# Substitutions in a minibinder against the bacterial metallopeptidase ImmA

Target sequence: MWIDEVVTGLLDLYATKDVYELYEALEISIVYLEEDSILLQGHDALYNRNYLDREVVFLRGGLSLEYERFILAHELGHALLHTHLVSNTFHSLTNLDKLEKQASYFAVRLLDVKLDSIALEGFTIEQIASTLELPMECLEIIREMEEGYGLNP

Starting minibinder: RRRRRFVRRRRAIREAAALADELLRRARGDPDRFRRASRIAIRLLFEVVFGDDEPVEILRRLLRR

Computed backbone of the complex, before any changes:
């Protein structure tokens, strides 16, 4: 899909898919806030871009490392995929679920999240999410990739 | 010297974030006030991240009102 091309392009340009290295290369600042931050309004992160195109991700402190990596990759997806005017889709301006799925798909592809289906046989999605410390939506996207799109994009 | 500026910026960011949370805490009873306060706090905190300490004093002033 077109999102796979964006991920490939990042690897071609910066020679890395490591989310922290990409944040540094793209000059996106990560700012850790308190676990009980009111500013985050219950979310785990907040992406913001100012009028000079400087970028910050405000991130809730105390997340597990794997969860933090997914959240940062997800916000990077918004930074790269949703900065242009095309995000104003005429039939889906209020379809925020689609934009969130795109950002999560980007994160899954960037992080190369793979499930060993043999080792995870018999586990529920909730058990897998807890074990891997990943959001449920990440696992649902991986499941759709294996069932609907195949492994060859 | 660089280390000193880095420590000062992190301290300023932490202070600004705490002031922003207090401003938002005070606005919790009024959704319109909370929304406006959130936009102001995010903008000011963003500027502190890039080394502008003036927004910390603006936040302090807002809390004194």
């Amino acid at each position: 899909m077109w999102i796979d091309e964006v991920v490939t392009g990042l690897l071609d340009l910066y020679a890395t898919k490591d989310v922290y290295e990409l944040y540094e290369a793209l000059e996106i600042s990560i700012v850790y806030l308190e676990e009980d931050s009111i500013l985050l309004q219950g979310h785990d992160a907040l992406y913001n871009r100012n009028y000079l195109d400087r970028e910050v991700v405000f991130l809730r402190g105390g997340l597990s490392l794997e969860y933090e990596r997914f959240i940062l990759a997800h916000e990077l997806g918004h930074a790269l995929l949703h900065t242009h005017l095309v995000s104003n889709t005429f039939h889906s301006l209020t379809n925020l679920d689609k934009l969130e799925k795109q950002a999560s798909y980007f994160a899954v592809r960037l992080l190369d999240v793979k499930l060993d289906s043999i080792a995870l046989e018999g586990f529920t999605i909730e058990q897998i999410a807890s074990t891997l410390e990943l959001p449920m939506e990440c696992l649902e996207i991986i499941r759709e990739m294996e069932e609907g799109y195949g492994l060859n994009p | 010297r660089r280390r000193r500026r880095f420590v000062r910026r992190r301290r300023a960011i932490r202070e600004a974030a705490a002031l922003a949370d207090e401003l938002l805490r005070r606005a919790r009873g009024d959704p319109d006030r909370f929304r406006r306060a959130s936009r102001i706090a995010i903008r000011l905190l963003f500027e502190v991240v890039f080394g502008d300490d003036e927004p910390v004093e603006i936040l302090r002033r807002l809390l004194r009102r």

All structures and effects reported here were computed rather than measured, with each effect resting on a model's assessment of the predicted interface.

## Design 1: F6Y + D21E + E47A

F6Y + D21E + E47A gave a much poorer predicted binder than the starting sequence, which remained the template (the best design so far). In the template, binder D21 on helix 1 lay against target S37 and I38 and hydrogen-bonded to the backbone of I38 and L39. Binder E47 only grazed the target, and F6 had no stable contact. The variant could not be placed reliably, leaving the cause unclear.

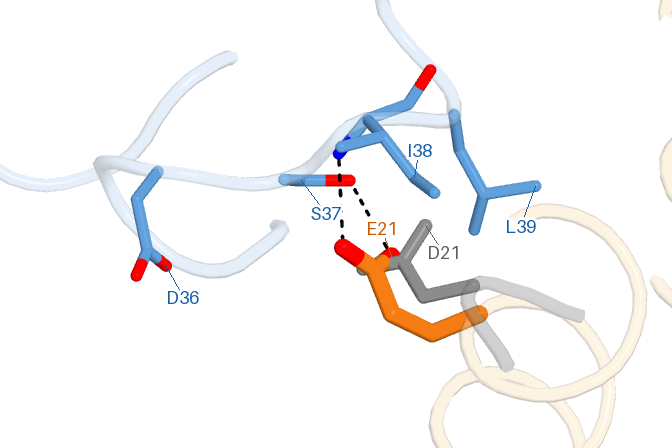
D21E near target D36, S37, I38 and L39, with the old side chain gray, the new one orange and target residues blue. Each close-up shows one of several predicted models, with close polar atoms joined by dashes; the description keeps to bonds found in a majority of the models.

## Design 2: D21E

With D21E alone, computed binding went down. Glutamate, one methylene longer than aspartate, kept the backbone hydrogen bond to target I38 but traded the one to L39 for a bond to S37. Binder A20 gained contact with target L39, while binder I42 lost target L39 and L46, suggesting that the extra length shifted the packing.

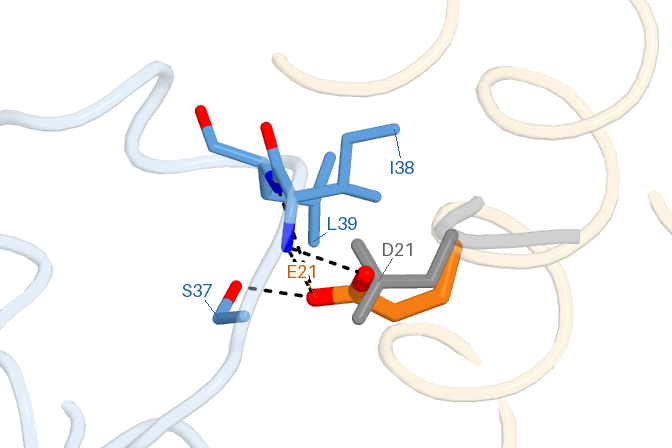
D21E beside target S37, I38 and L39.

## Design 3: F34K + I42Y

F34K + I42Y was predicted to be strongly deleterious. On helix 2, binder F34 had covered target I38 and Q41, and binder I42 had met target L39 and L46. A charge and a bulky phenol may suit these largely nonpolar contacts poorly, but no dependable pose emerged to check this.

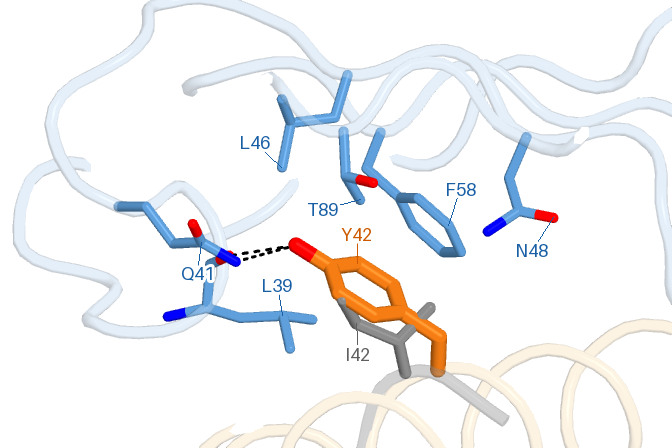
I42Y among target L39, Q41, L46, N48, F58 and T89.

## Design 4: D21E + A27G + R28E

The modelled interface deteriorated with D21E + A27G + R28E. Binder E21 bonded to target S37 but made neither backbone hydrogen bond, and binder I42 again lost both leucines. Binder E28 still rested on target I38 despite the charge reversal. G27 made no lasting contact, though glycine can destabilize a helix.

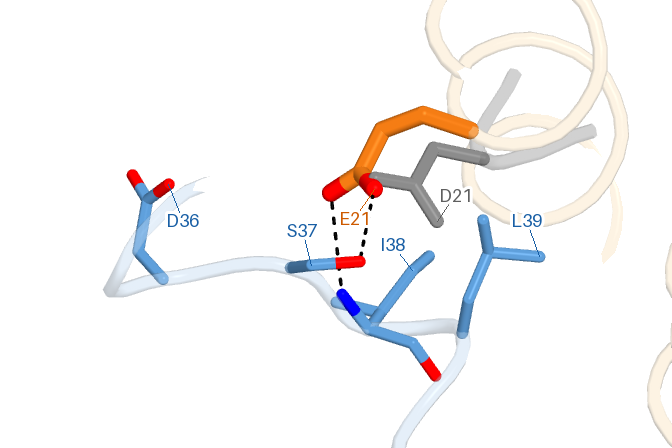
D21E next to target D36, S37, I38 and L39.

## Design 5: D21E + E47A

D21E + E47A was less likely to bind, by the model. The pair altered the binder's link to the target's S37–L39 segment and removed a light touch on target N50 and Y51. The pose was too uncertain to show what replaced those contacts.

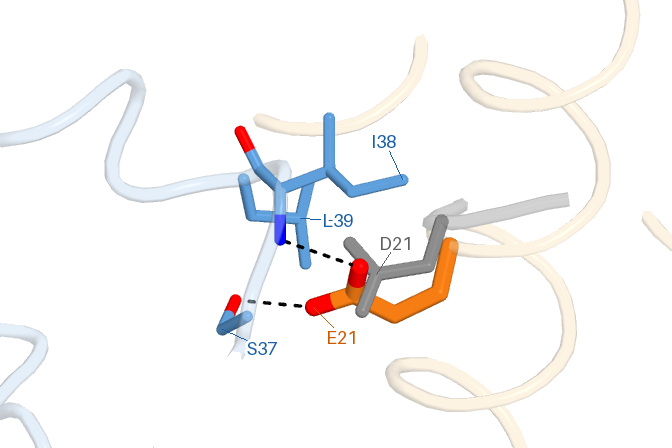
D21E with target S37, I38 and L39.

## Design 6: F34M + F50E

Computed binding fell steeply with F34M + F50E, and the model found no convincing arrangement. Both aromatic rings had touched the target, F34 at I38 and Q41, and F50 at R54 and V56. Glutamate might pair with arginine, but would replace valine's nonpolar cover poorly. Either substitution could have been responsible.

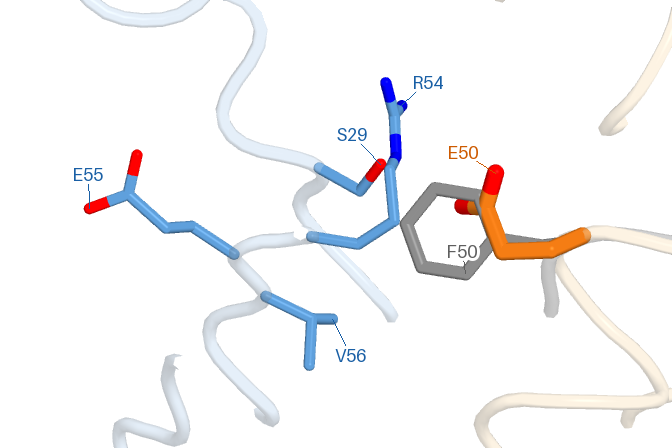
F50E near target S29, R54, E55 and V56.

## Design 7: R14Q + F34Q + V49A

R14Q + F34Q + V49A was a far poorer predicted binder, with no trustworthy pose. Binder R14 had made no stable contact, so the likelier causes were losing the F34 ring beside target I38 or shortening V49, which had packed against target strand residue V31.

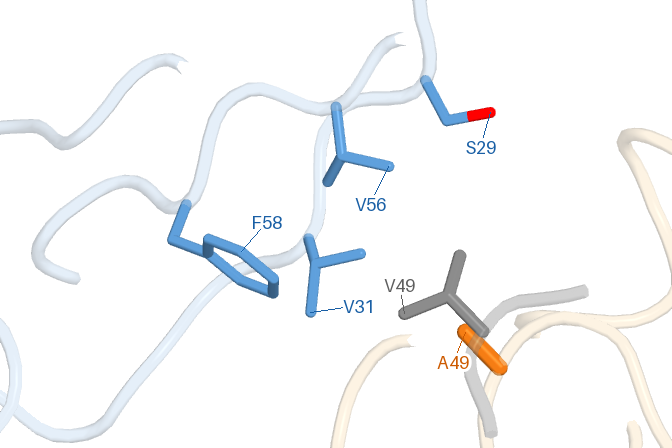
V49A facing target S29, V31, V56 and F58.

## Design 8: R14S + L24I + R28V

R14S + L24I + R28V was predicted to be deleterious. Binder I24 kept leucine's contacts with target I38 and L39, but the short V28 hardly reached I38, and position 14 stayed uninvolved. Binder D21 gained a hydrogen bond to target S37, while binder S38 lost its bond to target Q41 and binder I42 left target L46. Two β-branched residues may also have strained helix 1.

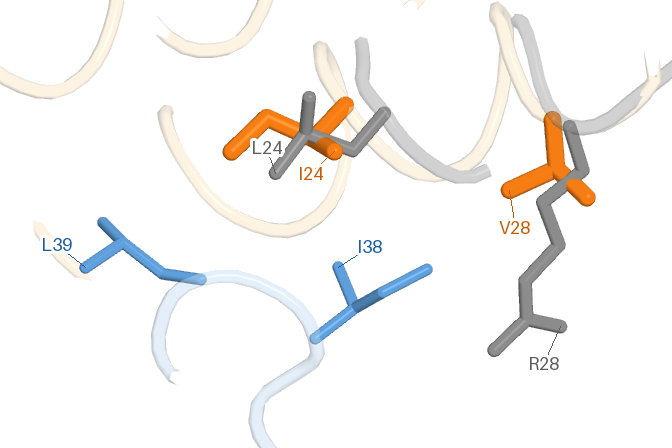
L24I and R28V beside target I38 and L39.

## Design 9: E47A + R61D

With E47A + R61D, the modelled interface improved, and this design became the template. Binder A47 gave up glutamate's faint contact with target N50 and Y51, and position 61, on helix 3, had no stable target contact before or after. The contacts did not explain the gain, and neither substitution could be credited alone.

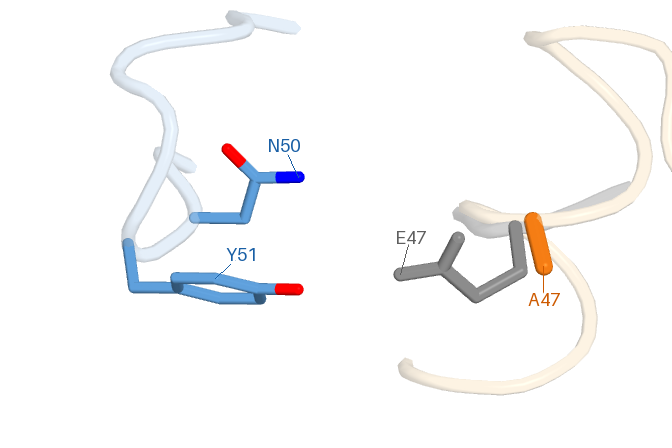
E47A near target N50 and Y51.

## Design 10: L24F + S38T

L24F + S38T was much less likely to bind, by the model. Binder L24 had fitted against target I38 and L39, and binder S38 had hydrogen-bonded to target Q41. Both replacements were larger, so crowding was plausible, although the pose was too uncertain to confirm it.

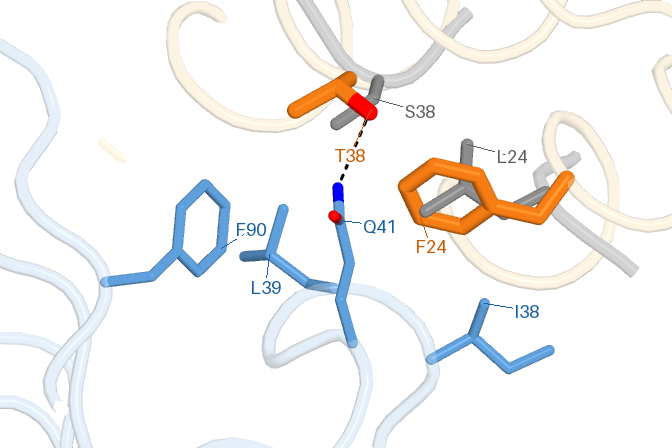
L24F and S38T with target I38, L39, Q41 and F90.

## Design 11: A17F + A41Y + F50Y

A17F + A41Y + F50Y sent computed binding sharply down, leaving no reliable complex. Binder A17 and A41 had just brushed target L33 and L39, respectively, and aromatic rings may have overfilled those gaps. F50Y also added a hydroxyl to the ring that had met target R54 and V56.

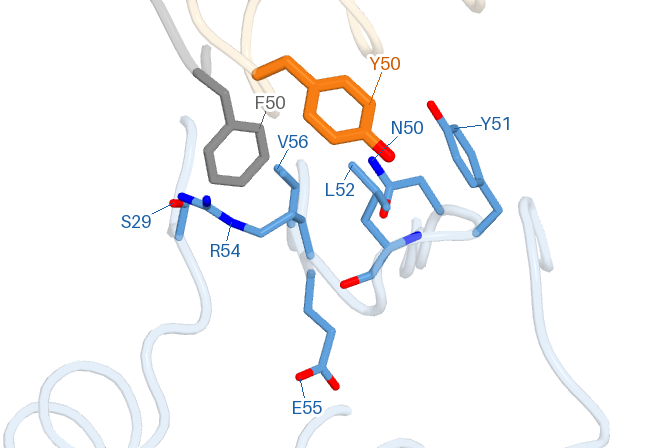
F50Y, overlaid on the earlier design's pose, near target S29, N50, Y51, L52, R54, E55 and V56.

## Design 12: D21E

On the template carrying E47A + R61D, D21E was predicted to be strongly deleterious, and the binder's placement became uncertain. In this background, the shorter aspartate apparently suited the backbone of target I38 and L39 better, even though both side chains carry the same charge.

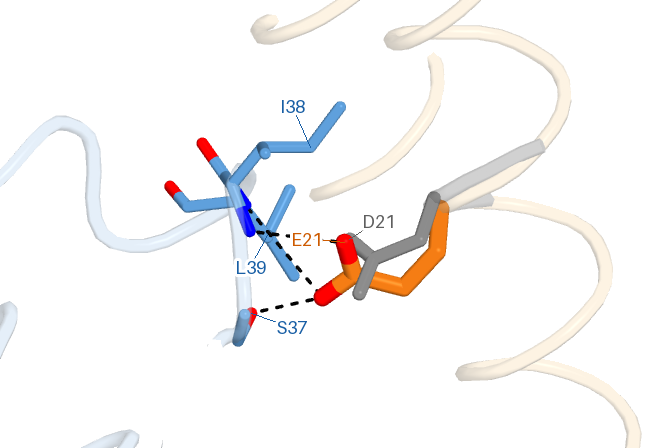
D21E alongside target S37, I38 and L39.

## Design 13: I13Q

I13Q made a poorer predicted binder. Glutamine skimmed target V31 just as isoleucine had, but helix 2 rearranged its contacts. Binder I42 and F46 gained target N48 and F58, respectively, while binder S38 lost its bond to target Q41, I42 left L39, and V49 left V31. The nonpolar isoleucine may have helped position that helix.

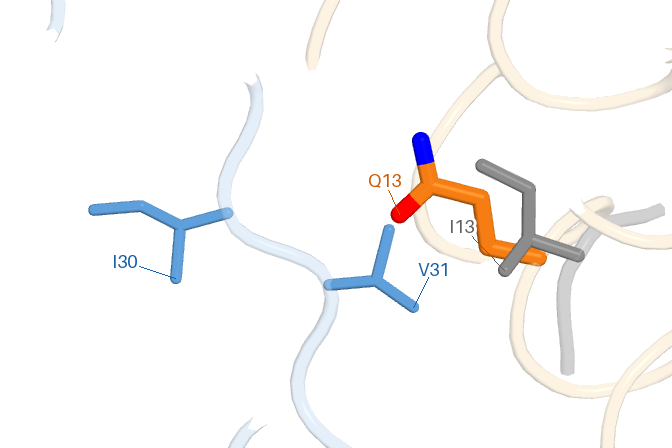
I13Q near target I30 and V31.

## Design 14: F46A

F46A was predicted to be beneficial and was carried into the template. Binder F46 had packed against target N48, N50, R54, E55 and V56, whereas alanine made only glancing contacts. Its neighbors gained: binder I42 met target N48, A47 met Y51, and F50 met S29. Removing the ring probably let helix 2 settle against the target, so a residue with many contacts can still be in the way.

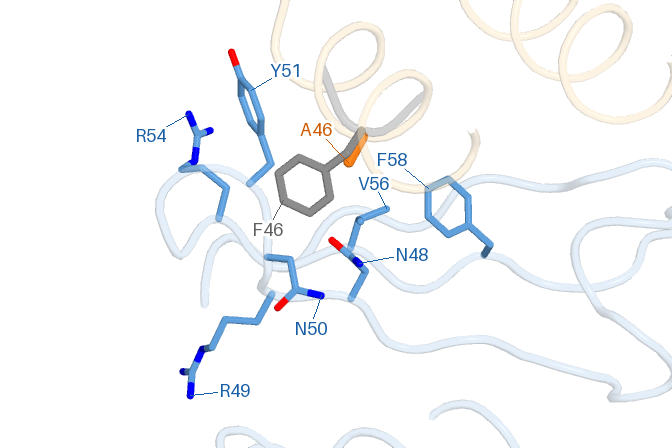
F46A among target N48, R49, N50, Y51, R54, V56 and F58.

## Design 15: R25Y + L45F + A46M

The modelled interface deteriorated badly with R25Y + L45F + A46M. Binder Y25 kept the contact with target I38, F45 spread from target F58 onto V31, L33 and L39, and M46 packed where alanine had only brushed. However, binder R28 lost target I38, S38 lost its bond to Q41, and I42 lost L46. The added bulk may have wedged the partners apart.

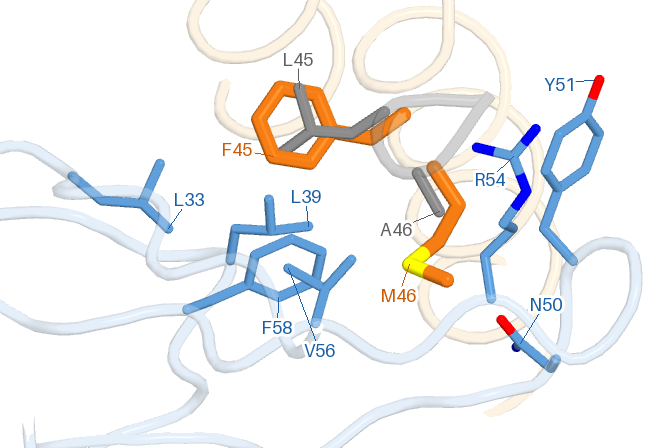
A46M and L45F with target L33, L39, N50, Y51, R54, V56 and F58.

## Design 16: L24A

L24A was predicted to be roughly neutral and was not kept. Alanine scarcely reached target I38 and L39, and binder D21 lost its packing and its backbone bond to L39. New polar contacts may have compensated: binder D21 bonded to target S37, and binder R25 formed a salt bridge and a backbone hydrogen bond with target D36.

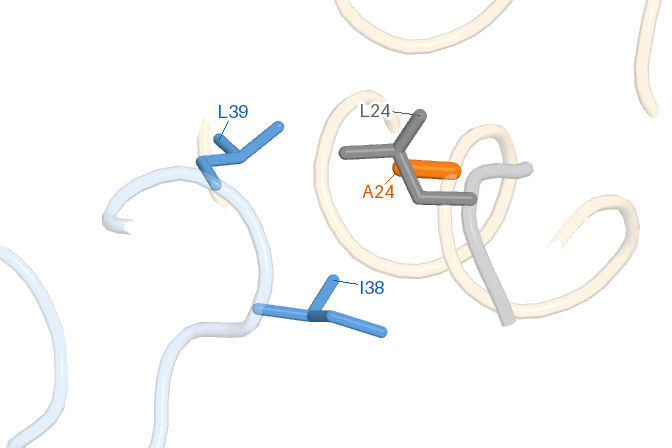
L24A beside target I38 and L39.

## Design 17: R26Q

R26Q left computed binding about the same, and the template stood. Neither side chain at this helix 1 position held a contact with the target, consistent with the charge mattering little there.

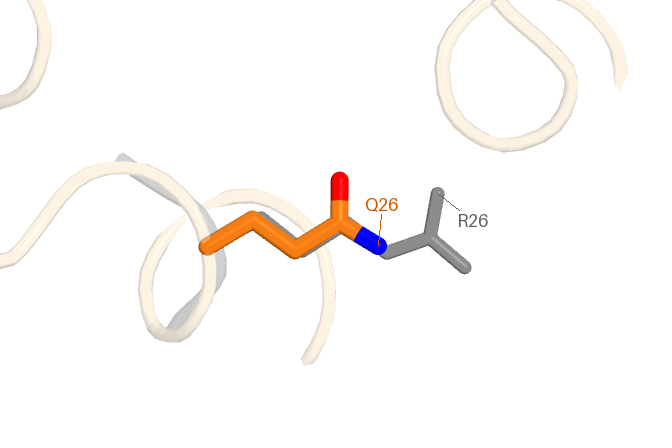
R26Q, with no target residue close enough to be drawn.

## Design 18: V49L

V49L was a much poorer predicted binder. Binder V49 had packed against target V31 and F58; leucine kept V31 but exchanged F58 for V56. Neighboring binder F50 lost target S29 and V56, suggesting that the longer side chain displaced the ring.

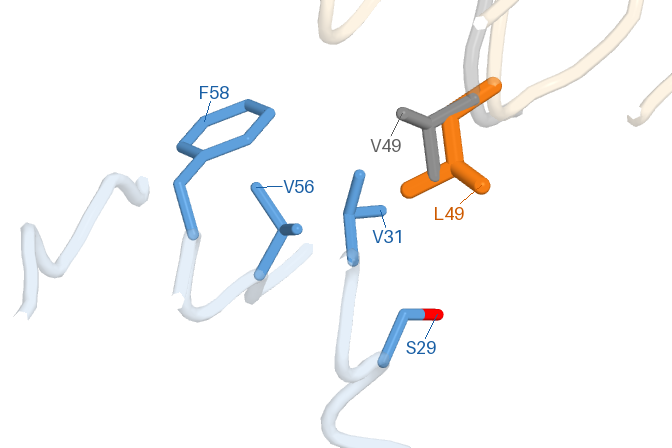
V49L facing target S29, V31, V56 and F58.

## Design 19: A17I + D21E + R43N

With A17I + D21E + R43N, computed binding went up, and all three were kept. Binder I17 packed against target L33, which alanine had only brushed. Binder N43 hydrogen-bonded to target N48 and N50, amide to amide, where arginine had barely made contact. Binder E21 replaced the backbone bonds with one to target S37 and lay against I38 and L39. Binder A20 gained target L39, while R25 lost I38 and I42 lost L39. Since D21E alone had been unfavorable, its companions or the earlier F46A may have offset its cost.

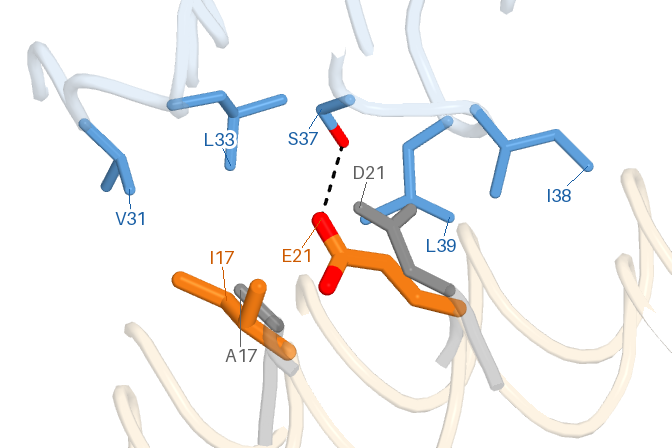
D21E and A17I near target V31, L33, S37, I38 and L39.

## The resulting design

Design 19 was the best overall, with a confidently modelled interface and far better predicted binding than the start. It carried A17I + D21E + R43N + F46A + E47A + R61D.

Final sequence: RRRRRFVRRRRAIREAIALAEELLRRARGDPDRFRRASRIAINLLAAVVFGDDEPVEILRDLLRR

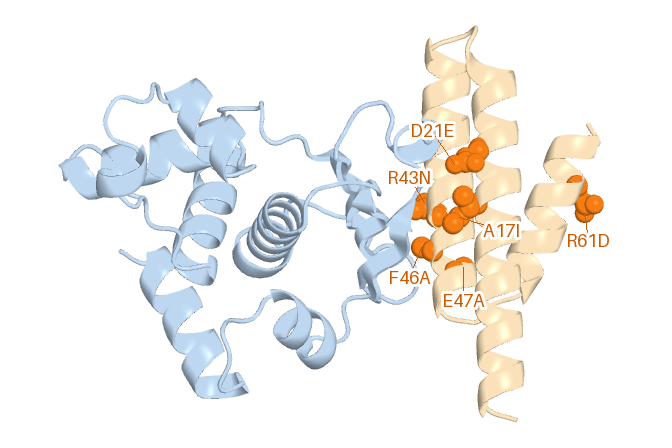
The whole final complex, with the target pale blue, the binder pale orange and side chains that differ from the start as orange spheres.

## What the predictions favor for ImmA

The predictions favored nonpolar cover for target L33, I38 and L39, supplied by binder I17, A20, L24 and F34, with R28 also resting on I38. Position 24 tolerated alanine, whereas every design that replaced F34 fared much worse, though always alongside other substitutions.

Along the target's strands, fit appeared to matter more than bulk. Binder I42 met target L46 and F90, L45 met F58, V49 met V31 and F58, and the F50 ring spanned S29, Y51 and R54–V56. The clearest size preferences were alanine over phenylalanine at binder position 46 and valine over leucine at 49. Alanine at 47 packed against target Y51.

The favored polar contacts joined binder S38 to target Q41, binder N43 to target N48 and N50, and an acidic residue at 21 to the target's S37–L39 segment. Aspartate was preferred there in single substitutions, and glutamate advanced only in combination.

The predictions argued against glutamine at binder position 13 and, less directly, against replacing F50 or adding aromatic bulk at 17, 24, 41, 42 or 45, changes tested only in groups.